Biochemist: A phenylalanine on a loop, near a methionine-rich helix, marks this site on the RRM domain of U2 small nuclear ribonucleoprotein B'' from Dictyostelium discoideum.

The target sequence is: KTLFVENLPDKCDSMMLSMLFSQFQGFKEVHMVESKKGIAFIEFEDEIKSGFAMTNLQHFKVTPEKPMVVSFAAQ

The starting minibinder, 92 residues long, is: GATIEEARRVFERARKKIRDPFTLSHFDRAMDEAEKRYRAVEPSEEAKRALRELVAALKEVANAEGGASPAQLQKLGQAPAQLNFSLMMQAQ

Predicted structure:
């Protein structure tokens, strides 16, 4: 139910990701790791809703050069 | 060019090719939000491009024989998200 997102542009912040992922049912919140650039964790209500978002946003381009990569977070 | 009214008309045809109720509910909401946001602002060039891509993706689904392919559904899945994202960024 938590997604791992990587390959994010440096200027992509939690607000931008919230605007994107809030379009999907079950979105809860965005967690960004300050010490790690280009990644984020997206929490959803359950795995069905997170899986739908993952499928629909796979390789979504916040910028043309960096299609984001979405996977289920370990654990 | 593409208009928000055209996107709605084509979506009404495309939705008949979407069999999964959860998927259909998502796109119903995404289209409603996109129309509301698009009409509330003077759309940027990025939003206009996203609308053209959305109409193209909707046409592919609407014209699919026997239902939309996985590739067509993925392209459609990103297009409303791109339009809404562009409009939300513009509104900031």
């Amino acid at each position: 139910k938590t997604l791992f997102v990587e390959n994010l542009p440096d200027k992509c912040d939690s607000m931008m990701l919230s605007m994107l992922f809030s379009q999907f049912q079950g979105f809860k919140e965005v967690h960004m790791v300050e010490s790690k650039k280009g990644i984020a964790f997206i929490e959803f209500e359950d795995e069905i809703k997170s899986g739908f978002a993952m499928t629909n946003l796979q390789h979504f381009k916040v910028t043309p050069e960096k299609p984001m990569v979405v996977s289920f977070a370990a654990q | 060019g593409a208009t928000i009214e055209e996107a709605r008309r084509v979506f009404e045809r495309a939705r008949k090719k979407i069999r999964d109720p959860f998927t259909l509910s998502h796109f119903d909401r995404a289209m409603d939000e996109a129309e509301k946001r698009y009409r509330a602002v003077e759309p940027s060039e990025e939003a206009k491009r996203a609308l053209r891509e959305l109409v193209a993706a909707l046409k592919e689904v609407a014209n699919a024989e026997g239902g939309a392919s996985p590739a067509q559904l993925q392209k459609l899945g990103q297009a409303p998200a791109q339009l809404n994202f562009s409009l939300m960024m513009q509104a900031q």

How do they meet?

Structural biologist: Every structure and outcome here is a prediction, with no affinity measurement behind it. From binder helix 2, F22, T23 and H26 gather around target F52. From helix 4, Q78 hydrogen-bonds to the backbone of target Q58, Q82 and F85 meet that loop phenylalanine, F60, and M88 and M89 lie against the target's methionines. Each design is compared with the baseline, the best one so far.

Biochemist: What do E33→A and Q82→F do to the binder?

Structural biologist: They are predicted to be about neutral, so the baseline stays. Position 33, on helix 2, has no lasting target contact either way. Phenylalanine at 82 rests against target F60 as glutamine does, with no evident advantage from pairing the rings.

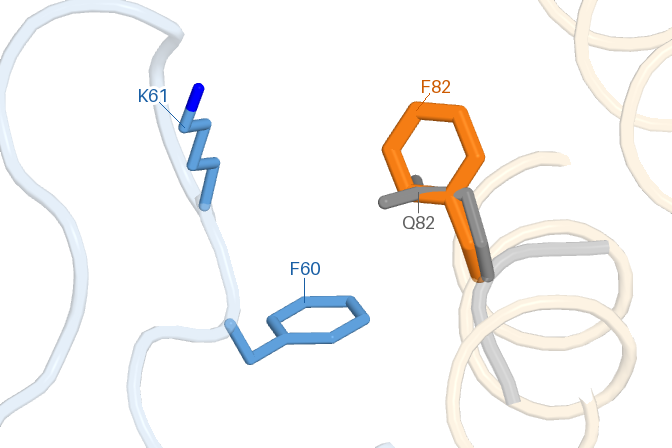
Q82→F beside target F60 and K61, with the old side chain gray, the new one orange and target residues blue. Only one of the repeated predictions is pictured each time, with dashes for its possible hydrogen bonds; the discussion ignores those that don't recur across predictions.

Biochemist: How about F27→M, F85→A and Q92→K?

Structural biologist: That design is a predicted loss. F85 reaches target M16, L20, F60 and V62, whereas alanine reaches only M16. Position 27 loses a faint touch on target N56, and K92 trades target M19 for a salt bridge with D13. Uncovering the hydrophobic patch is a likely cause, though no substitution is isolated.

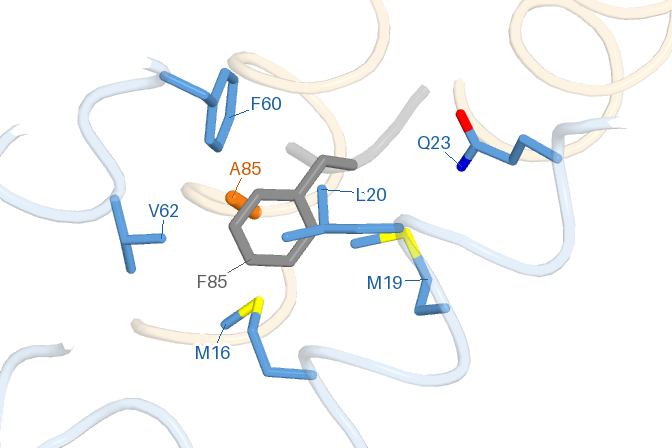
F85→A among target M16, L20, F60 and V62.

Biochemist: And H26→F with P80→E?

Structural biologist: They are expected to hurt badly. In the baseline, H26 lies against target F24 and F52, and P80 grazes target Q23. The variant has no reliable placement, so contacts cannot show which substitution is responsible.

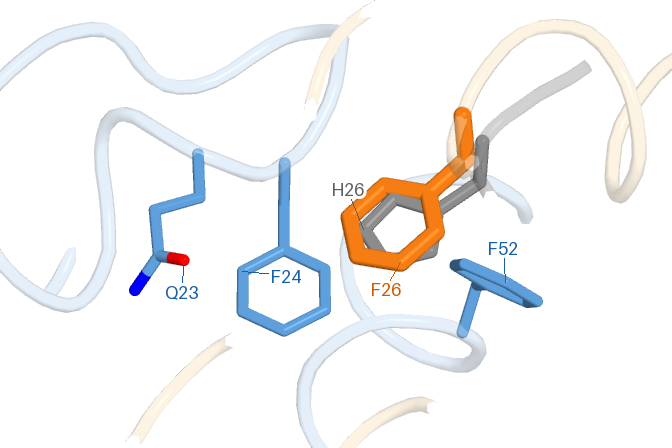
H26→F near target Q23, F24 and F52.

Biochemist: What happens with Q78→W, A81→L and Q82→F?

Structural biologist: A large predicted loss, with no trustworthy binding arrangement. The original residues hydrogen-bond to target Q58 and Q23, the latter through A81's backbone, and touch target F60. Three bulkier side chains may crowd this face of helix 4.

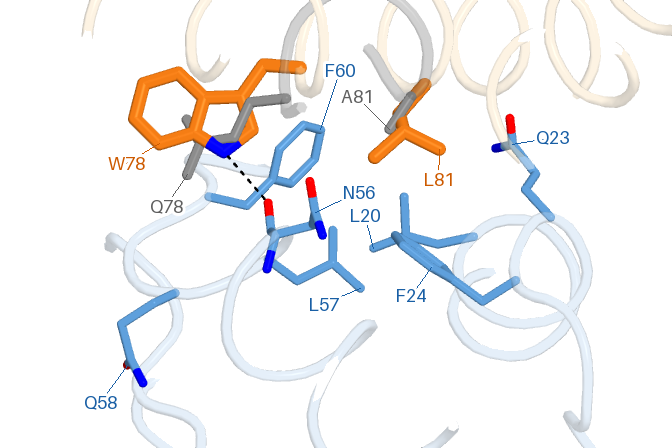
A81→L and Q78→W near target Q23, L57, Q58 and F60.

Biochemist: What about G77→H, P80→T and N84→S?

Structural biologist: These are predicted to diminish binding. All sit at the interface's edge on helix 4: position 77 still skims target N56, while 80 and 84 lose their light contact with target Q23. Elsewhere, binder A81 swaps its bond to Q23 for contact with F60, and binder T23 leaves target F52, suggesting a shift in seating.

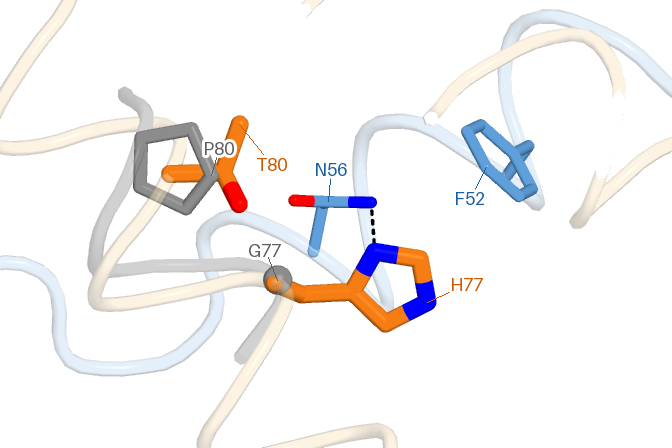
G77→H and P80→T with target F52 and N56.

Biochemist: Suppose H26→F comes with Q78→Y?

Structural biologist: The pair is predicted to be deleterious. F26 keeps histidine's target partners, F24 and F52. Y78 gives up the bond to target Q58, instead leaning on F60 and bonding to the K61 backbone. These contacts do not readily explain the loss.

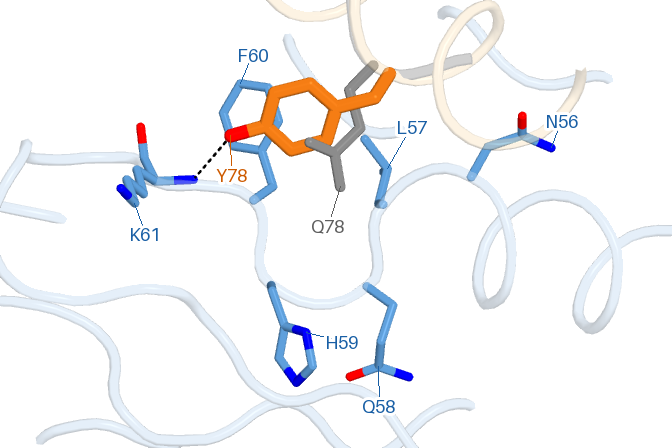
Q78→Y beside target Q58, F60 and K61.

Biochemist: And A56→E with Q78→N?

Structural biologist: That is a predicted gain, and both enter the baseline. Binder position 56, on helix 3, makes no steady contact before or after. N78 keeps the bond to the target's Q58 backbone, adds one to the N56 backbone and touches F60. Binder Q82 gains a bond to the target K61 backbone, while A81 exchanges its bond to target Q23 for contact with F60. The shorter amide may let helix 4 settle against the loop, although E56 could contribute.

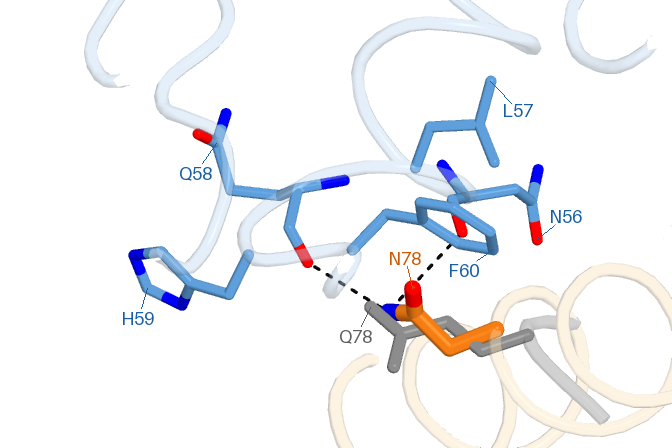
Q78→N beside target N56, Q58 and F60.

Biochemist: How do H26→W and N84→D fare?

Structural biologist: They are predicted to diminish binding sharply, and the complex cannot be modelled with confidence. Tryptophan may be too large for histidine's place against target F24 and F52, but aspartate also brings a charge where N84 brushes target Q23.

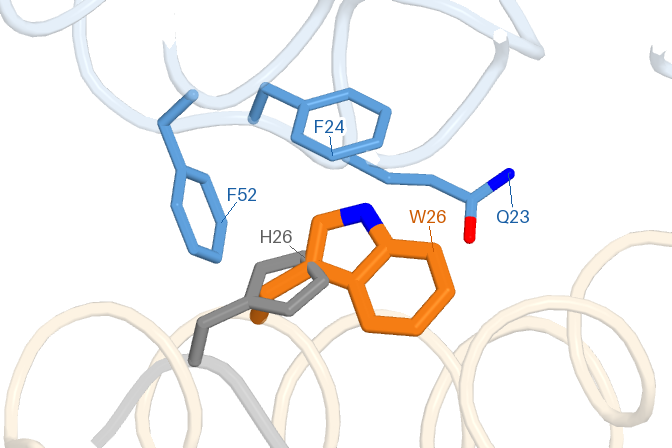
H26→W near target Q23, F24 and F52.

Biochemist: What comes of F22→W and F27→I?

Structural biologist: A large predicted loss. F22 contacts target Q25 and F52; tryptophan keeps Q25 but exchanges F52 for K49. Binder T23 also loses F52, and I27 lacks the old ring's glancing contact with target N56. Helix 2 seems to loosen its hold on F52.

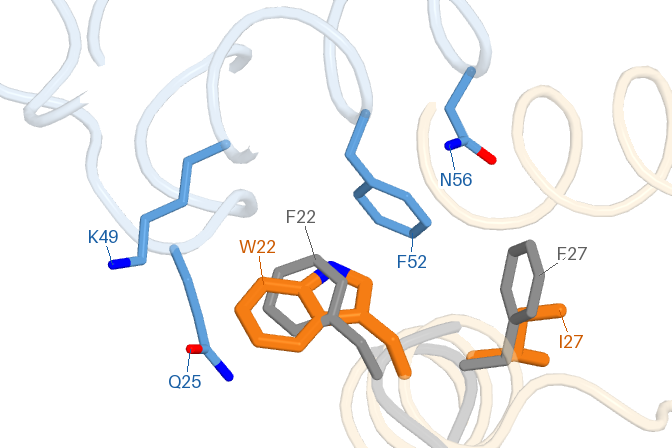
F22→W and F27→I with target Q25, K49, F52 and N56.

Biochemist: What about F22→V, L73→R and P80→Y?

Structural biologist: Together they are predicted to boost binding, and all three are carried forward. V22 keeps target F52 but drops Q25, which binder R29 picks up. Positions 73 and 80 still only graze target N56 and Q23, respectively. Binder T23 and F85 lose their packing against target F52 and V62, so the contacts leave this gain unexplained.

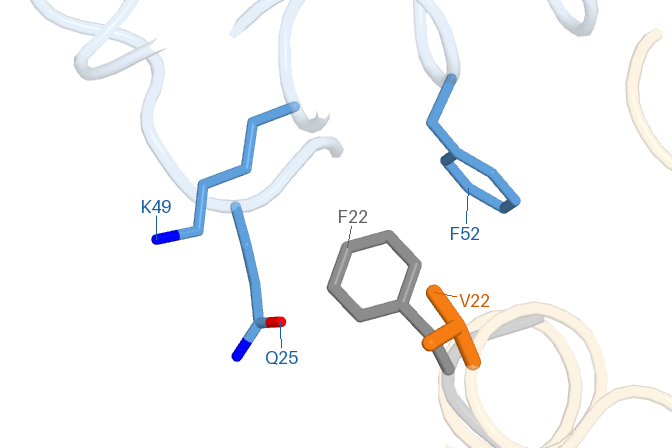
F22→V near target Q25, K49 and F52.

Biochemist: And T23→W, Q74→Y and Q82→S?

Structural biologist: This design is expected to hurt considerably. W23 spreads across target F52, T55 and N56, where threonine hardly reaches F52, and position 74 keeps target T55. But S82, while still touching target F60, loses the K61 backbone bond, and binder N78 loses its bond to target Q58. Extra surface apparently cannot make up for those hydrogen bonds.

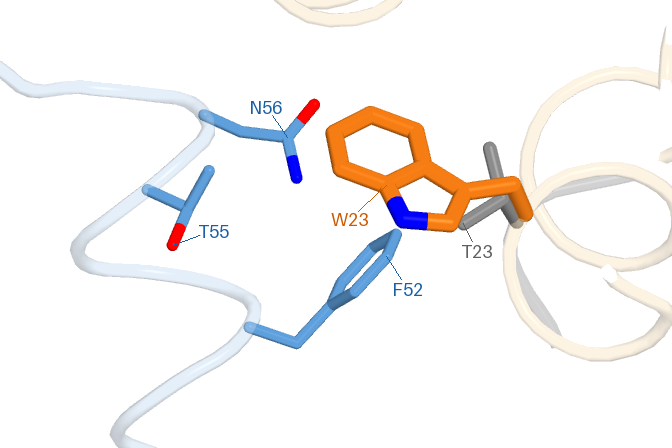
T23→W with target F52, T55 and N56.

Biochemist: What do H26→Y and M89→L give?

Structural biologist: They are predicted to be strongly deleterious. Yet position 26 still meets target F24 and F52, and 89 still meets target M16 and M19, so the contacts offer no explanation. Replacing H26 is a feature shared with several earlier losses.

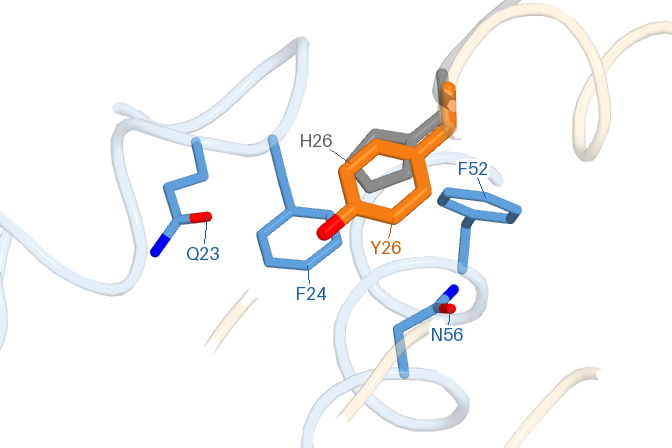
H26→Y near target F24 and F52.

Biochemist: How about Q82→R with M88→A?

Structural biologist: The predicted loss is large. Arginine preserves glutamine's contact with target F60 and its bond to the K61 backbone. Alanine scarcely reaches target M19, whereas M88 covers M19 and Q23. Lost hydrophobic packing is the likelier cause, though arginine's charge cannot be excluded.

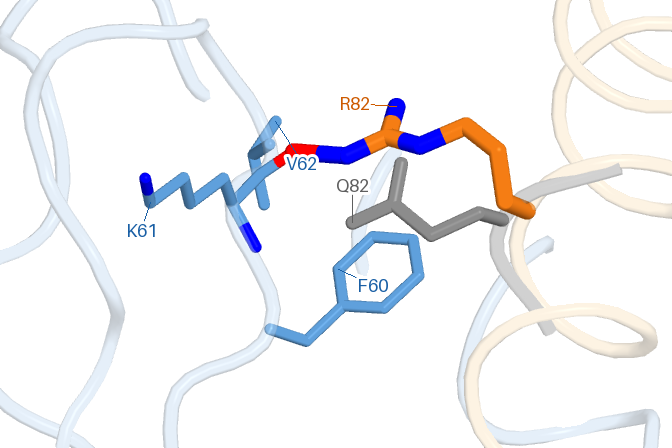
Q82→R beside target F60, K61 and V62.

Biochemist: And H26→F, A30→Q and N78→Y?

Structural biologist: They are predicted to diminish binding greatly, leaving no dependable model of the complex. In the baseline, A30 has no regular target partner, H26 meets target F24 and F52, and N78 bonds to the target Q58 backbone. Either new ring could disturb a close polar fit.

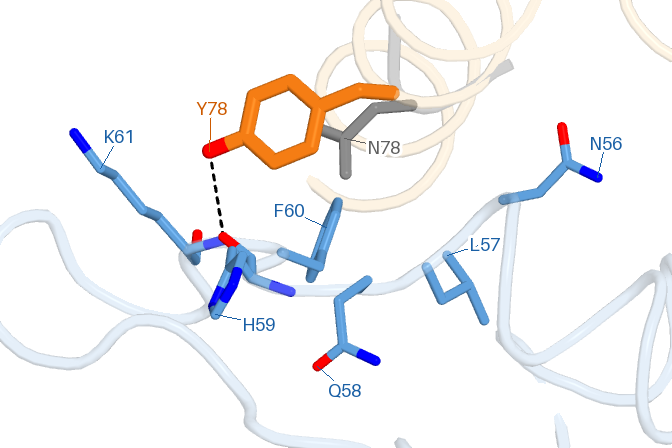
N78→Y beside target N56, Q58 and F60.

Biochemist: What happens with V22→F and M88→W?

Structural biologist: They are expected to help, and this becomes the baseline. The restored F22 adds target Q25 and K49 to F52. Position 88 moves from target M19 and Q23 to M15, M16 and M19, whose flexible side chains plausibly mould around the broad indole. Binder T23, N78 and F85 regain target F52, the N56 backbone and V62, respectively, while binder R29 leaves Q25 and M89 leaves M19. Neither substitution can take sole credit.

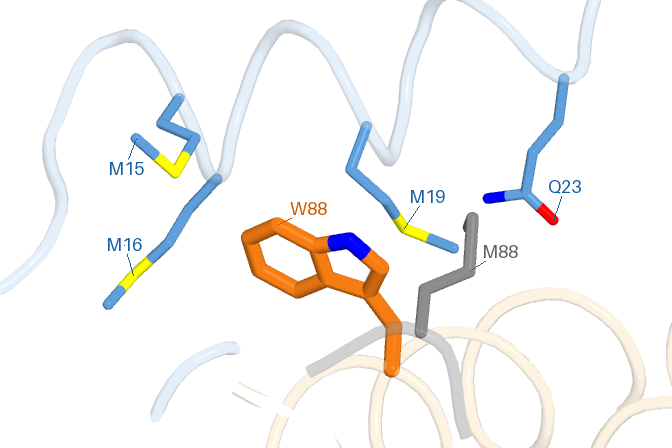
M88→W with target M15, M16, M19 and Q23.

Biochemist: What about T23→F and A81→F?

Structural biologist: A large predicted loss, with the binder's placement uncertain. T23 and A81 already touch target F52 and F60, respectively, with small side chains, so there may be no room for rings.

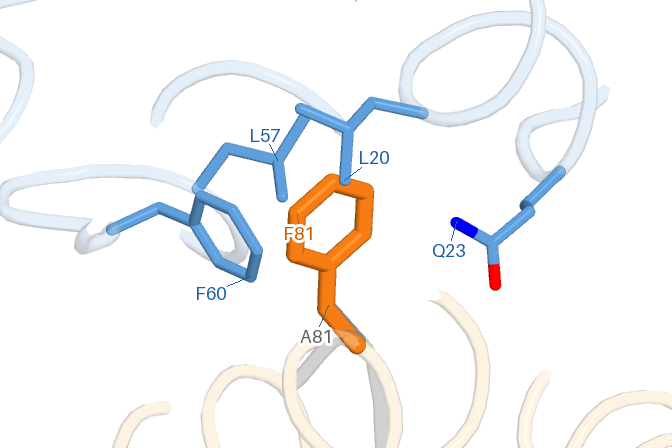
A81→F, laid onto the earlier design's pose, near target L20, Q23, L57 and F60.

Biochemist: And F22→Y with A81→L?

Structural biologist: That pair is predicted to be highly deleterious. Y22 keeps target Q25 and F52 but loses K49. L81 adds target F24, N56 and L57 to alanine's F60, yet binder N78 loses both its bonds to the target backbone. Leucine may prop the helix away from the loop.

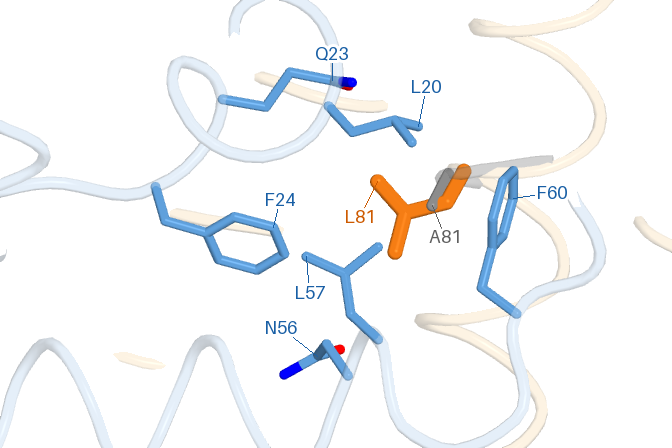
A81→L among target F24, N56, L57 and F60.

Biochemist: Which design comes out best overall?

Structural biologist: The one carrying A56→E, L73→R, Q78→N, P80→Y and M88→W, a large predicted gain over the start with a confidently modelled interface.

Its sequence is: GATIEEARRVFERARKKIRDPFTLSHFDRAMDEAEKRYRAVEPSEEAKRALRELVEALKEVANAEGGASPAQRQKLGNAYAQLNFSLWMQAQ

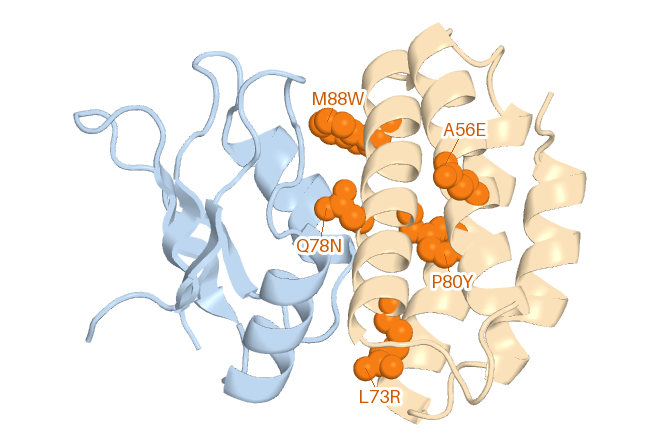
The final complex, with the target pale blue, the binder pale orange and side chains that differ from the start as orange spheres.

Biochemist: So what does this target want from a binder?

Structural biologist: The predictions favor large hydrophobic side chains toward the end of helix 4: F85 against target M16, L20, F60 and V62, and W88 across target M15, M16 and M19, with M89 alongside. Nearer the target's loop they favor hydrogen bonds to its backbone, from the short amide of N78 to N56 and Q58, and from Q82 to K61, with a small A81 against target F60. On helix 2, they favor F22, T23 and H26 around target F52, although valine at 22 also appears in an improved design.

They disfavor designs that shrink 85 or 88 to alanine, enlarge 23 or 81, put an aromatic ring at 78, or replace H26 with a larger aromatic. Those substitutions all come with others, so each rule is an inference. Added contact is not expected to help when it costs the hydrogen bonds to the target's backbone.